# Editing a minibinder against a bacterial pyridoxamine 5'-phosphate oxidase family protein

Target: MSKLSEKASEYLSREERLNVLSTSNKAGENNIAVFGSVMAVDDSTVMLMLGENTTCANLRENPRAALLVYVPGKGGLQAEGCRVYLRLRAMEDTGERFEQIKAGIRARVGDAADMLKHLAIFEVLKVRPIIDLGQEI

Starting binder: SKEERKAKKSRLVSEAKEIIEENRGDLDAAADKIAALLKKNGISKADAIDIALMAGYTKYPGSRAAKFLREFRKRV

Predicted complex (target, then binder):
Amino acid sequence: MSKLSEKASEYLSREERLNVLSTSNKAGENNIAVFGSVMAVDDSTVMLMLGENTTCANLRENPRAALLVYVPGKGGLQAEGCRVYLRLRAMEDTGERFEQIKAGIRARVGDAADMLKHLAIFEVLKVRPIIDLGQEI
Amino acid sequence: SKEERKAKKSRLVSEAKEIIEENRGDLDAAADKIAALLKKNGISKADAIDIALMAGYTKYPGSRAAKFLREFRKRV
Repeated sequence: MSKLSEKASEYLSREERLNVLSTSNKAGENNIAVFGSVMAVDDSTVMLMLGENTTCANLRENPRAALLVYVPGKGGLQAEGCRVYLRLRAMEDTGERFEQIKAGIRARVGDAADMLKHLAIFEVLKVRPIIDLGQEI
Repeated sequence: SKEERKAKKSRLVSEAKEIIEENRGDLDAAADKIAALLKKNGISKADAIDIALMAGYTKYPGSRAAKFLREFRKRV
């Protein structure tokens, strides 16, 4: 069982970053989407807020996901970021943590936050470099 | 008991939010003060992370909330 390195944790806390989550259904049909609410809560746990959408439906059928964290700036072989492989462990639809996070998002984006229905809680399975040449991350 | 722990945790979330507001623009100061508050109250590491997560996510923009949480985790 793997965990986030210091470098991967730093990428997940970068103010300027893009987070893309890949999921698939049980037939193997791929989906990707951008998420602004990705949180590394410790070195083994990642959370994000979901609406009732394809990502959510896929995770109900297949708990595996892959997260691409891309930090803009450097290009080519110097590109910064990482790949984080995840397994869904729980979704919270109620409770203080869910409500507080949703309220915080609402304060920033208004009623669009009403589309958020679930706090998805993931276990970290594996971390890879964004450009994997065999190096550790 | 369970109700007492929930009430204490909820109150500490509110206090953590106030600390963030009082220390706008200074993540390190906020993290230090919240860690000290939670240590004084005997809060477990898991609960401390939850409190910081809830307070940070309600008071900071999303990207800054993530940075705050990472800095806070270094202190617990």

All structures and effects described here come from computational predictions of the interface, and none is measured.

## Mutant 1

Q: What do Gly62→Gln, Arg64→Phe and Leu69→Tyr do to the binder's fourth helix?

A: Together they are predicted to diminish binding. Gln62 and Tyr69 gain hydrogen bonds to the target backbone at Val38 and Val41. However, uncharged Phe64 gives up the salt bridge to target Glu15, and some helix 3 contacts fade, which may outweigh the gains.

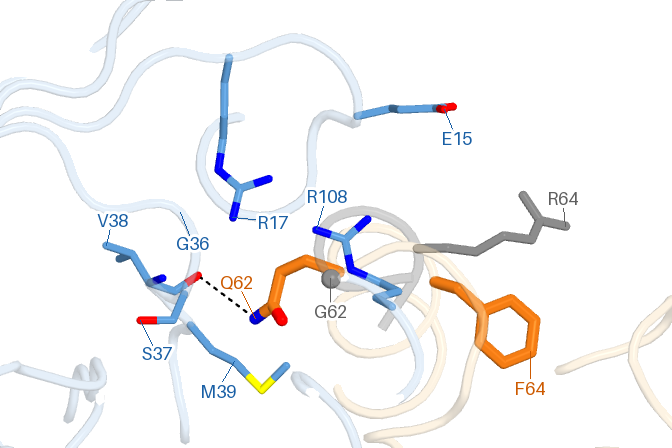
Gly62→Gln and Arg64→Phe near target Glu15 and Val38, with old side chains gray, new ones orange and target residues blue. Dashes in these pictures mark polar contacts in a single prediction; some don't hold up in repeat predictions, and the text doesn't count them.

## Mutant 2

Q: How do Arg70→Gln and Arg73→Gln, further along helix 4, fare?

A: The mutant ranks worse than its parent, the starting design. Position 70 loses its salt bridge to target Glu6 and most of its packing on Ser9, Glu10 and Ser13. Gln73 still reaches the target's Val41 and Asp42, but neutral glutamine probably suits this acidic surface less well.

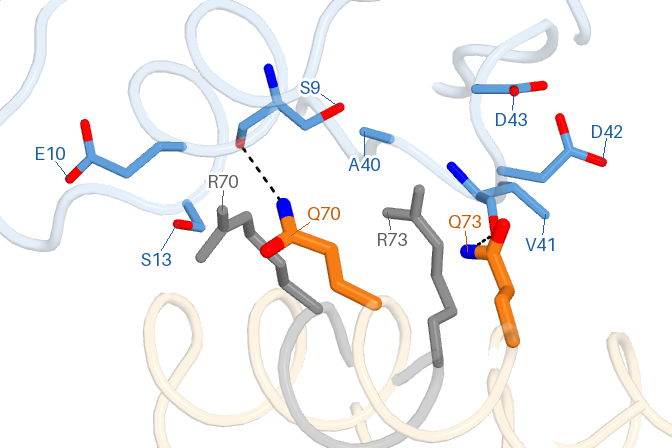
Arg70→Gln and Arg73→Gln beside target Glu10, Val41 and Asp42.

## Mutant 3

Q: What about Val13→Arg, Met54→Phe and Arg73→Asn?

A: This is expected to be a much weaker binder, with no reliable pose. In the parent, Met54 lies against target Glu96, Arg97 and Gln100, Val13 grazes that helix, and Arg73 hydrogen-bonds to the target's Ala40 backbone. Crowding is possible, but no single edit can be blamed.

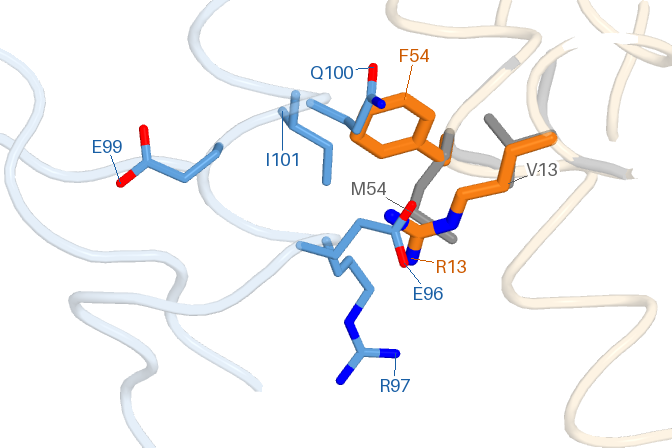
Met54→Phe and Val13→Arg, laid onto the parent's pose, near target Glu96, Arg97 and Gln100.

## Mutant 4

Q: What happens with Ser10→Glu and Val13→Arg in helix 1?

A: The predicted effect is strongly negative, and the binder's placement becomes uncertain. Ser10 had hydrogen-bonded to target Glu96, which a glutamate might repel. Arg13 also appeared in mutant 3, so it is equally suspect.

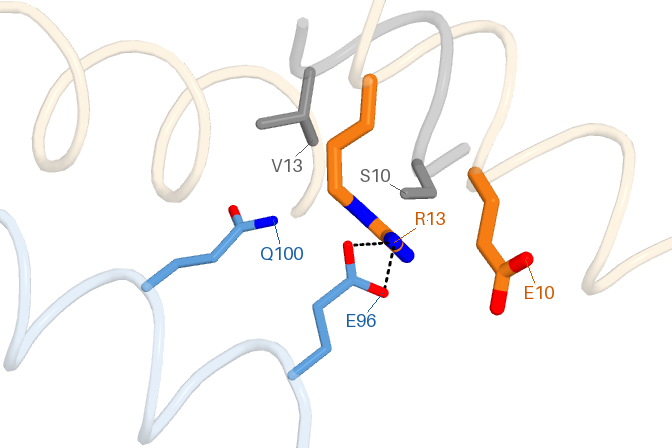
Ser10→Glu and Val13→Arg facing target Glu96 and Gln100.

## Mutant 5

Q: How does the binder respond to Lys17→Pro and Leu69→Ile?

A: It is predicted to bind far worse, without a dependable pose. Lys17 had hydrogen-bonded to target Gln100, and Leu69 had rested on target Val41. Proline cannot make that bond and may distort helix 1, though isoleucine's branched shape could matter too.

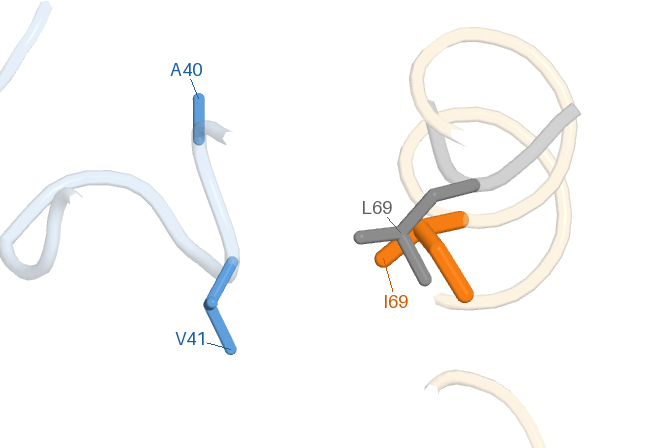
Leu69→Ile next to target Ala40 and Val41.

## Mutant 6

Q: What do Ala66→Ser and Arg70→Tyr bring to helix 4?

A: They are predicted to boost binding greatly, and this mutant becomes the parent. Where Ala66 only brushed the surface, serine's hydroxyl hydrogen-bonds to target Arg17. Tyr70 forfeits the salt bridge to target Glu6 but keeps the packing on Ser9, Glu10 and Ser13, perhaps because a broad ring lies well along that helix. Either edit, or both, could be responsible.

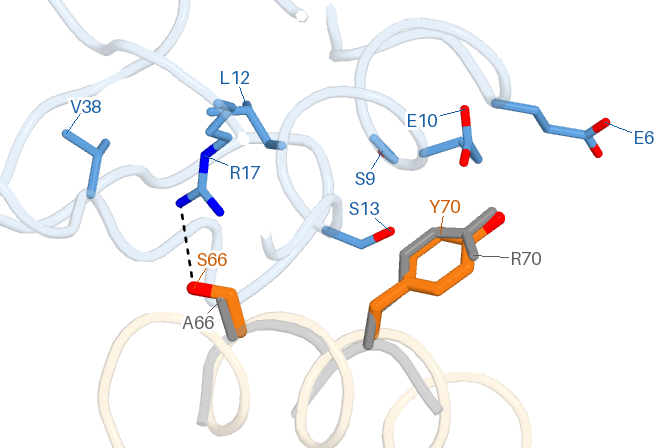
Ala66→Ser and Arg70→Tyr with target Ser9, Glu10, Ser13 and Arg17.

## Mutant 7

Q: Starting from this parent, what do Lys17→Ser and Ser63→His do?

A: The pair ranks much worse. Short Ser17 no longer reaches target Gln100. His63 keeps serine's contact with target Glu15, adds packing on Arg17 and Gly36, and bonds to the Arg17 backbone. Losing lysine's reach may be costly, but the contacts alone don't explain so large a drop.

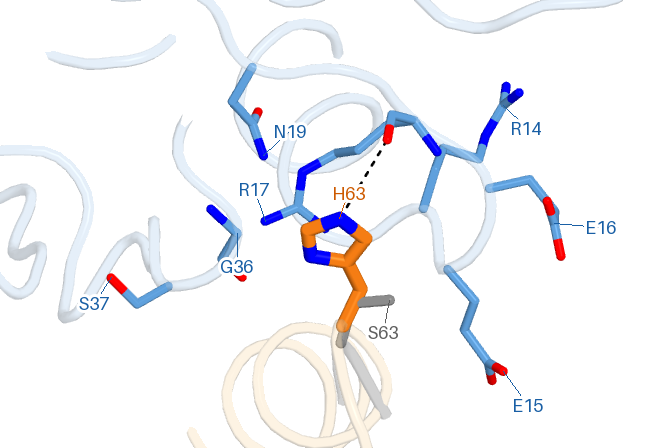
Ser63→His among target Glu15, Arg17 and Gly36.

## Mutant 8

Q: What is the effect of Met54→Gln with Tyr70→Thr?

A: Predicted binding falls sharply, and no trustworthy pose emerges. Both original residues lay against target helices, Met54 near Arg97 and Tyr70 near Glu10. Glutamine is more polar than methionine and threonine much smaller than tyrosine, so both patches may suffer.

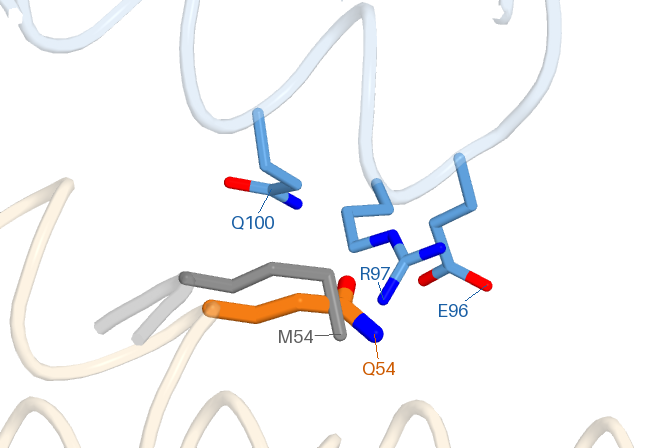
Met54→Gln against target Glu96, Arg97 and Gln100.

## Mutant 9

Q: How do Arg64→Gln and Lys67→Gln affect helix 4?

A: The mutant is expected to be a weaker binder. Position 67 skims target Ser13 before and after, whereas position 64 loses its salt bridge to target Glu15. That lost charge pair is the likelier cause, although packing on target Val41 also thins.

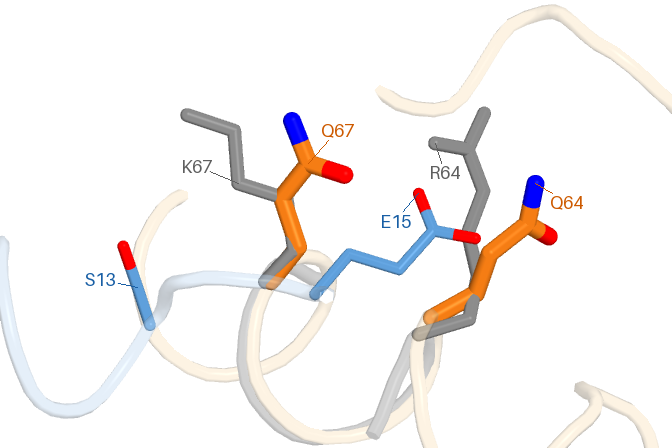
Arg64→Gln and Lys67→Gln near target Ser13 and Glu15.

## Mutant 10

Q: What follows from Met54→Lys, Lys67→Ala and Tyr70→Trp?

A: The design ranks far worse and cannot be placed with confidence. Lysine would bring a positive charge to where Met54 met target Arg97, and tryptophan might overfill tyrosine's site by target Ser13. Every mutant so far that replaces Met54 has lost its pose, though always alongside other edits.

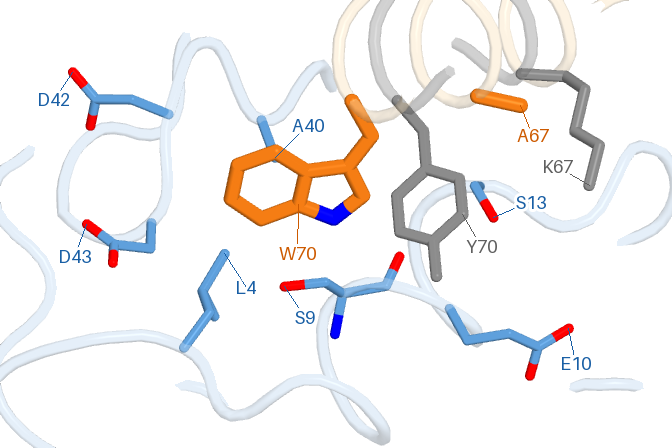
Tyr70→Trp and Lys67→Ala near target Ser9, Glu10 and Ser13.

## Mutant 11

Q: What do Ile43→Val, Thr58→Asn and Leu69→His do together?

A: The predicted effect is positive, and all three carry forward into a new parent. Loop position 43 has no stable target contact either way. Thr58 only grazed target Gln100, while Asn58, in helix 3, hydrogen-bonds to its side chain and backbone.

His69 keeps leucine's packing on target Val41 and adds a backbone hydrogen bond, and binder Arg73 gains a salt bridge to target Asp43. These polar contacts seem to outweigh lost packing on target Ile101 and Ile105.

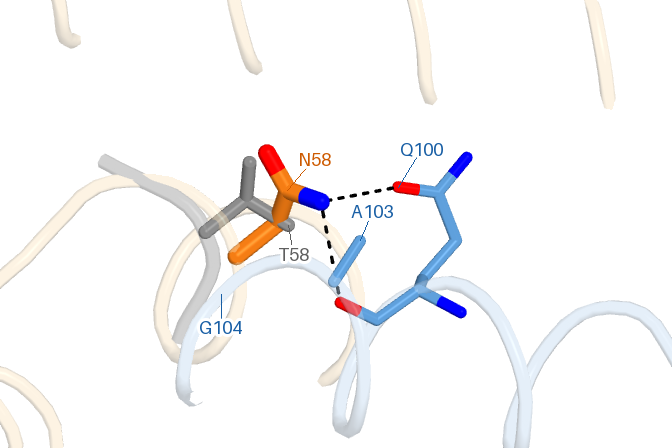
Thr58→Asn beside target Gln100, Ala103 and Gly104.

## Mutant 12

Q: Where do Tyr57→Phe and Ser66→Gly leave the design?

A: It is predicted to bind worse. Phe57, in helix 3, extends tyrosine's contact with target Met39 to neighbours including Met47, Ile101 and Ile105. Gly66, however, loses the hydrogen bond to target Arg17 and may loosen helix 4, plausibly costing more than the packing adds.

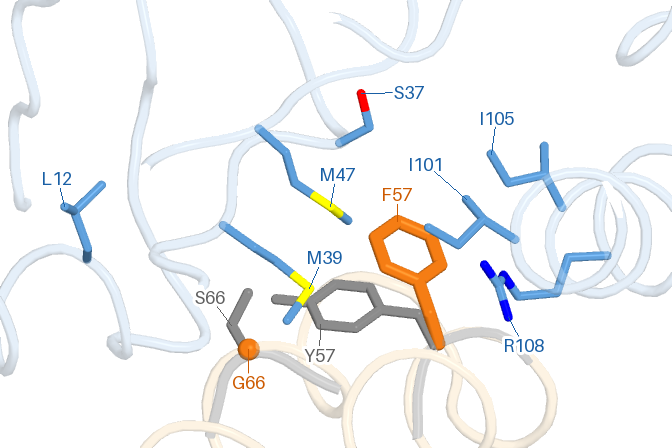
Tyr57→Phe and Ser66→Gly with target Leu12, Met39, Ile101 and Ile105.

## Mutant 13

Q: What comes of Lys6→Arg and Asn58→Thr?

A: These edits are predicted to diminish binding. Binder position 6 has no lasting target contact as either residue. Thr58 rests on target Gln100 without asparagine's hydrogen bonds. Binder Tyr57 regains packing on target Ile101 and Ile105, so the drop suggests that Asn58's bonds are worth more.

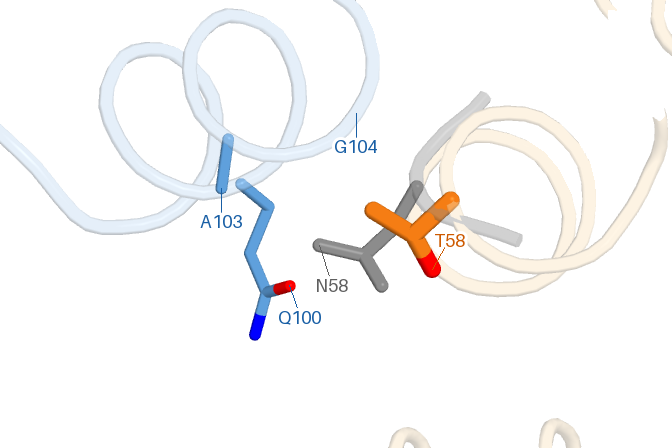
Asn58→Thr by target Gln100 and Gly104.

## Mutant 14

Q: What is the result of Pro61→Glu and Lys67→Leu?

A: Predicted binding is essentially unchanged, and the parent stays. Loop residue Glu61 leans on target Arg108, which proline only brushed, but forms no salt bridge. Leu67, like lysine, hardly meets target Ser13 and Glu15. Both positions appear peripheral.

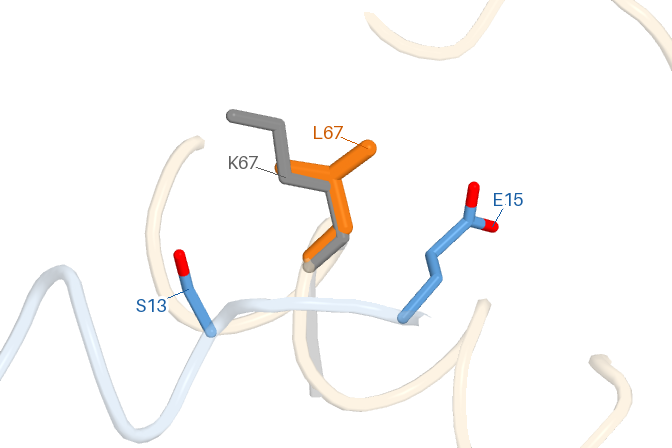
Lys67→Leu near target Ser13 and Glu15.

## Mutant 15

Q: How do Ile49→Glu, Arg64→Gln and Tyr70→Leu compare with the parent?

A: They rank worse. Ile49 sat lightly on target Val41, and glutamate puts a negative charge near target Asp42. Gln64 again loses target Glu15. In this parent, Tyr70 hydrogen-bonds to target Glu6 and covers the adjoining helix face, of which Leu70 keeps only Ser9. Each change could contribute.

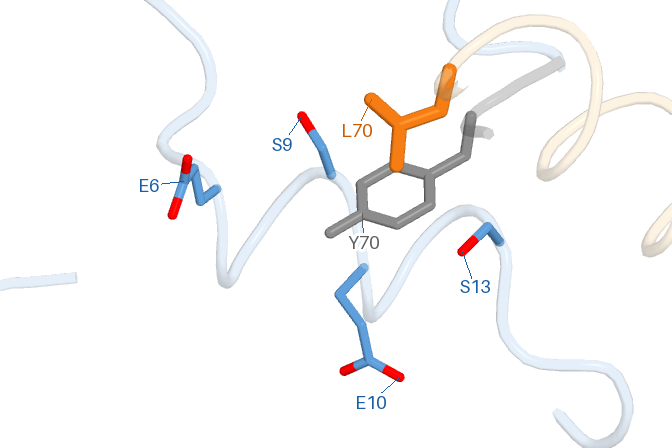
Tyr70→Leu against target Glu6, Ser9, Glu10 and Ser13.

## Mutant 16

Q: What do Arg64→Met, Lys67→Glu and Tyr70→Glu do on helix 4?

A: The mutant is expected to be a far weaker binder. Met64 loses target Glu15, Glu67 only skims target Ser13, and Glu70 gives up tyrosine's hydrogen bond and most of its packing. Binder Arg73's salt bridge to target Asp43 also disappears. Making this helix more negative probably sets it against the target's Glu6, Glu10 and Glu15.

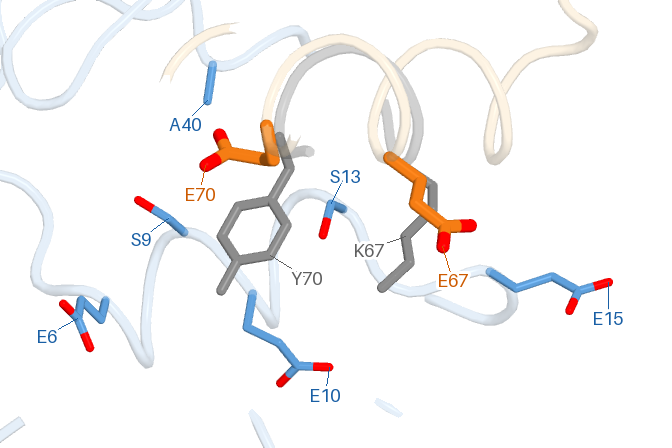
Tyr70→Glu and Lys67→Glu facing target Glu6, Glu10 and Glu15.

## The final design

Mutant 11 is the best overall. It carries Ile43→Val, Thr58→Asn, Ala66→Ser, Leu69→His and Arg70→Tyr, ranks far better than the start, and has a confidently predicted interface.

Final binder: SKEERKAKKSRLVSEAKEIIEENRGDLDAAADKIAALLKKNGVSKADAIDIALMAGYNKYPGSRASKFHYEFRKRV

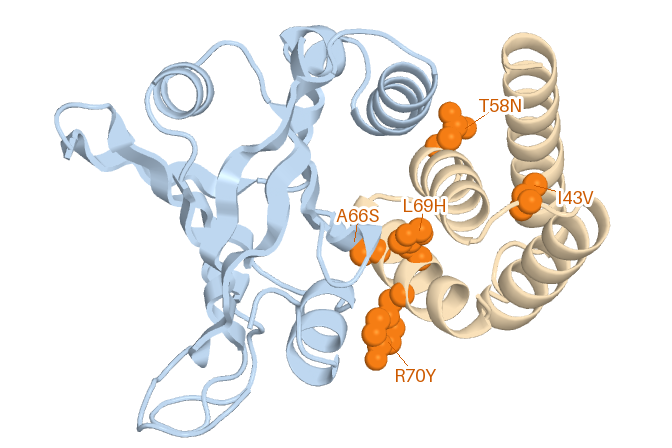
The final complex, with the target pale blue, the binder pale orange and side chains that differ from the start as orange spheres.

## What this target wants

Because edits came in groups, these preferences are inferences. On binder helix 4, the predictions favor tyrosine at 70 along the target's Glu6 to Ser13 stretch, and serine at 66 to bond with target Arg17. They also favor arginines at 64 and 73, opposite target Glu15 and Asp43, and histidine at 69 against target Val41.

On helix 3, they favor flexible, nonpolar Met54 and hydrogen-bonding Asn58, both against target Gln100. Binder Asp50 pairs with target Arg97, while Leu53 and Tyr57 cover the target's Val41 and Met39. Helix 1 contributes hydrogen bond donors, Ser10 and Lys17, for target Glu96 and Gln100.

The predictions disfavor negative charge near the target's acidic patches, replacing Met54 or Arg64, arginine at binder position 13, and proline or glycine in place of helical residues that bond to the target. Extra packing did not make up for lost polar contacts in these mutants.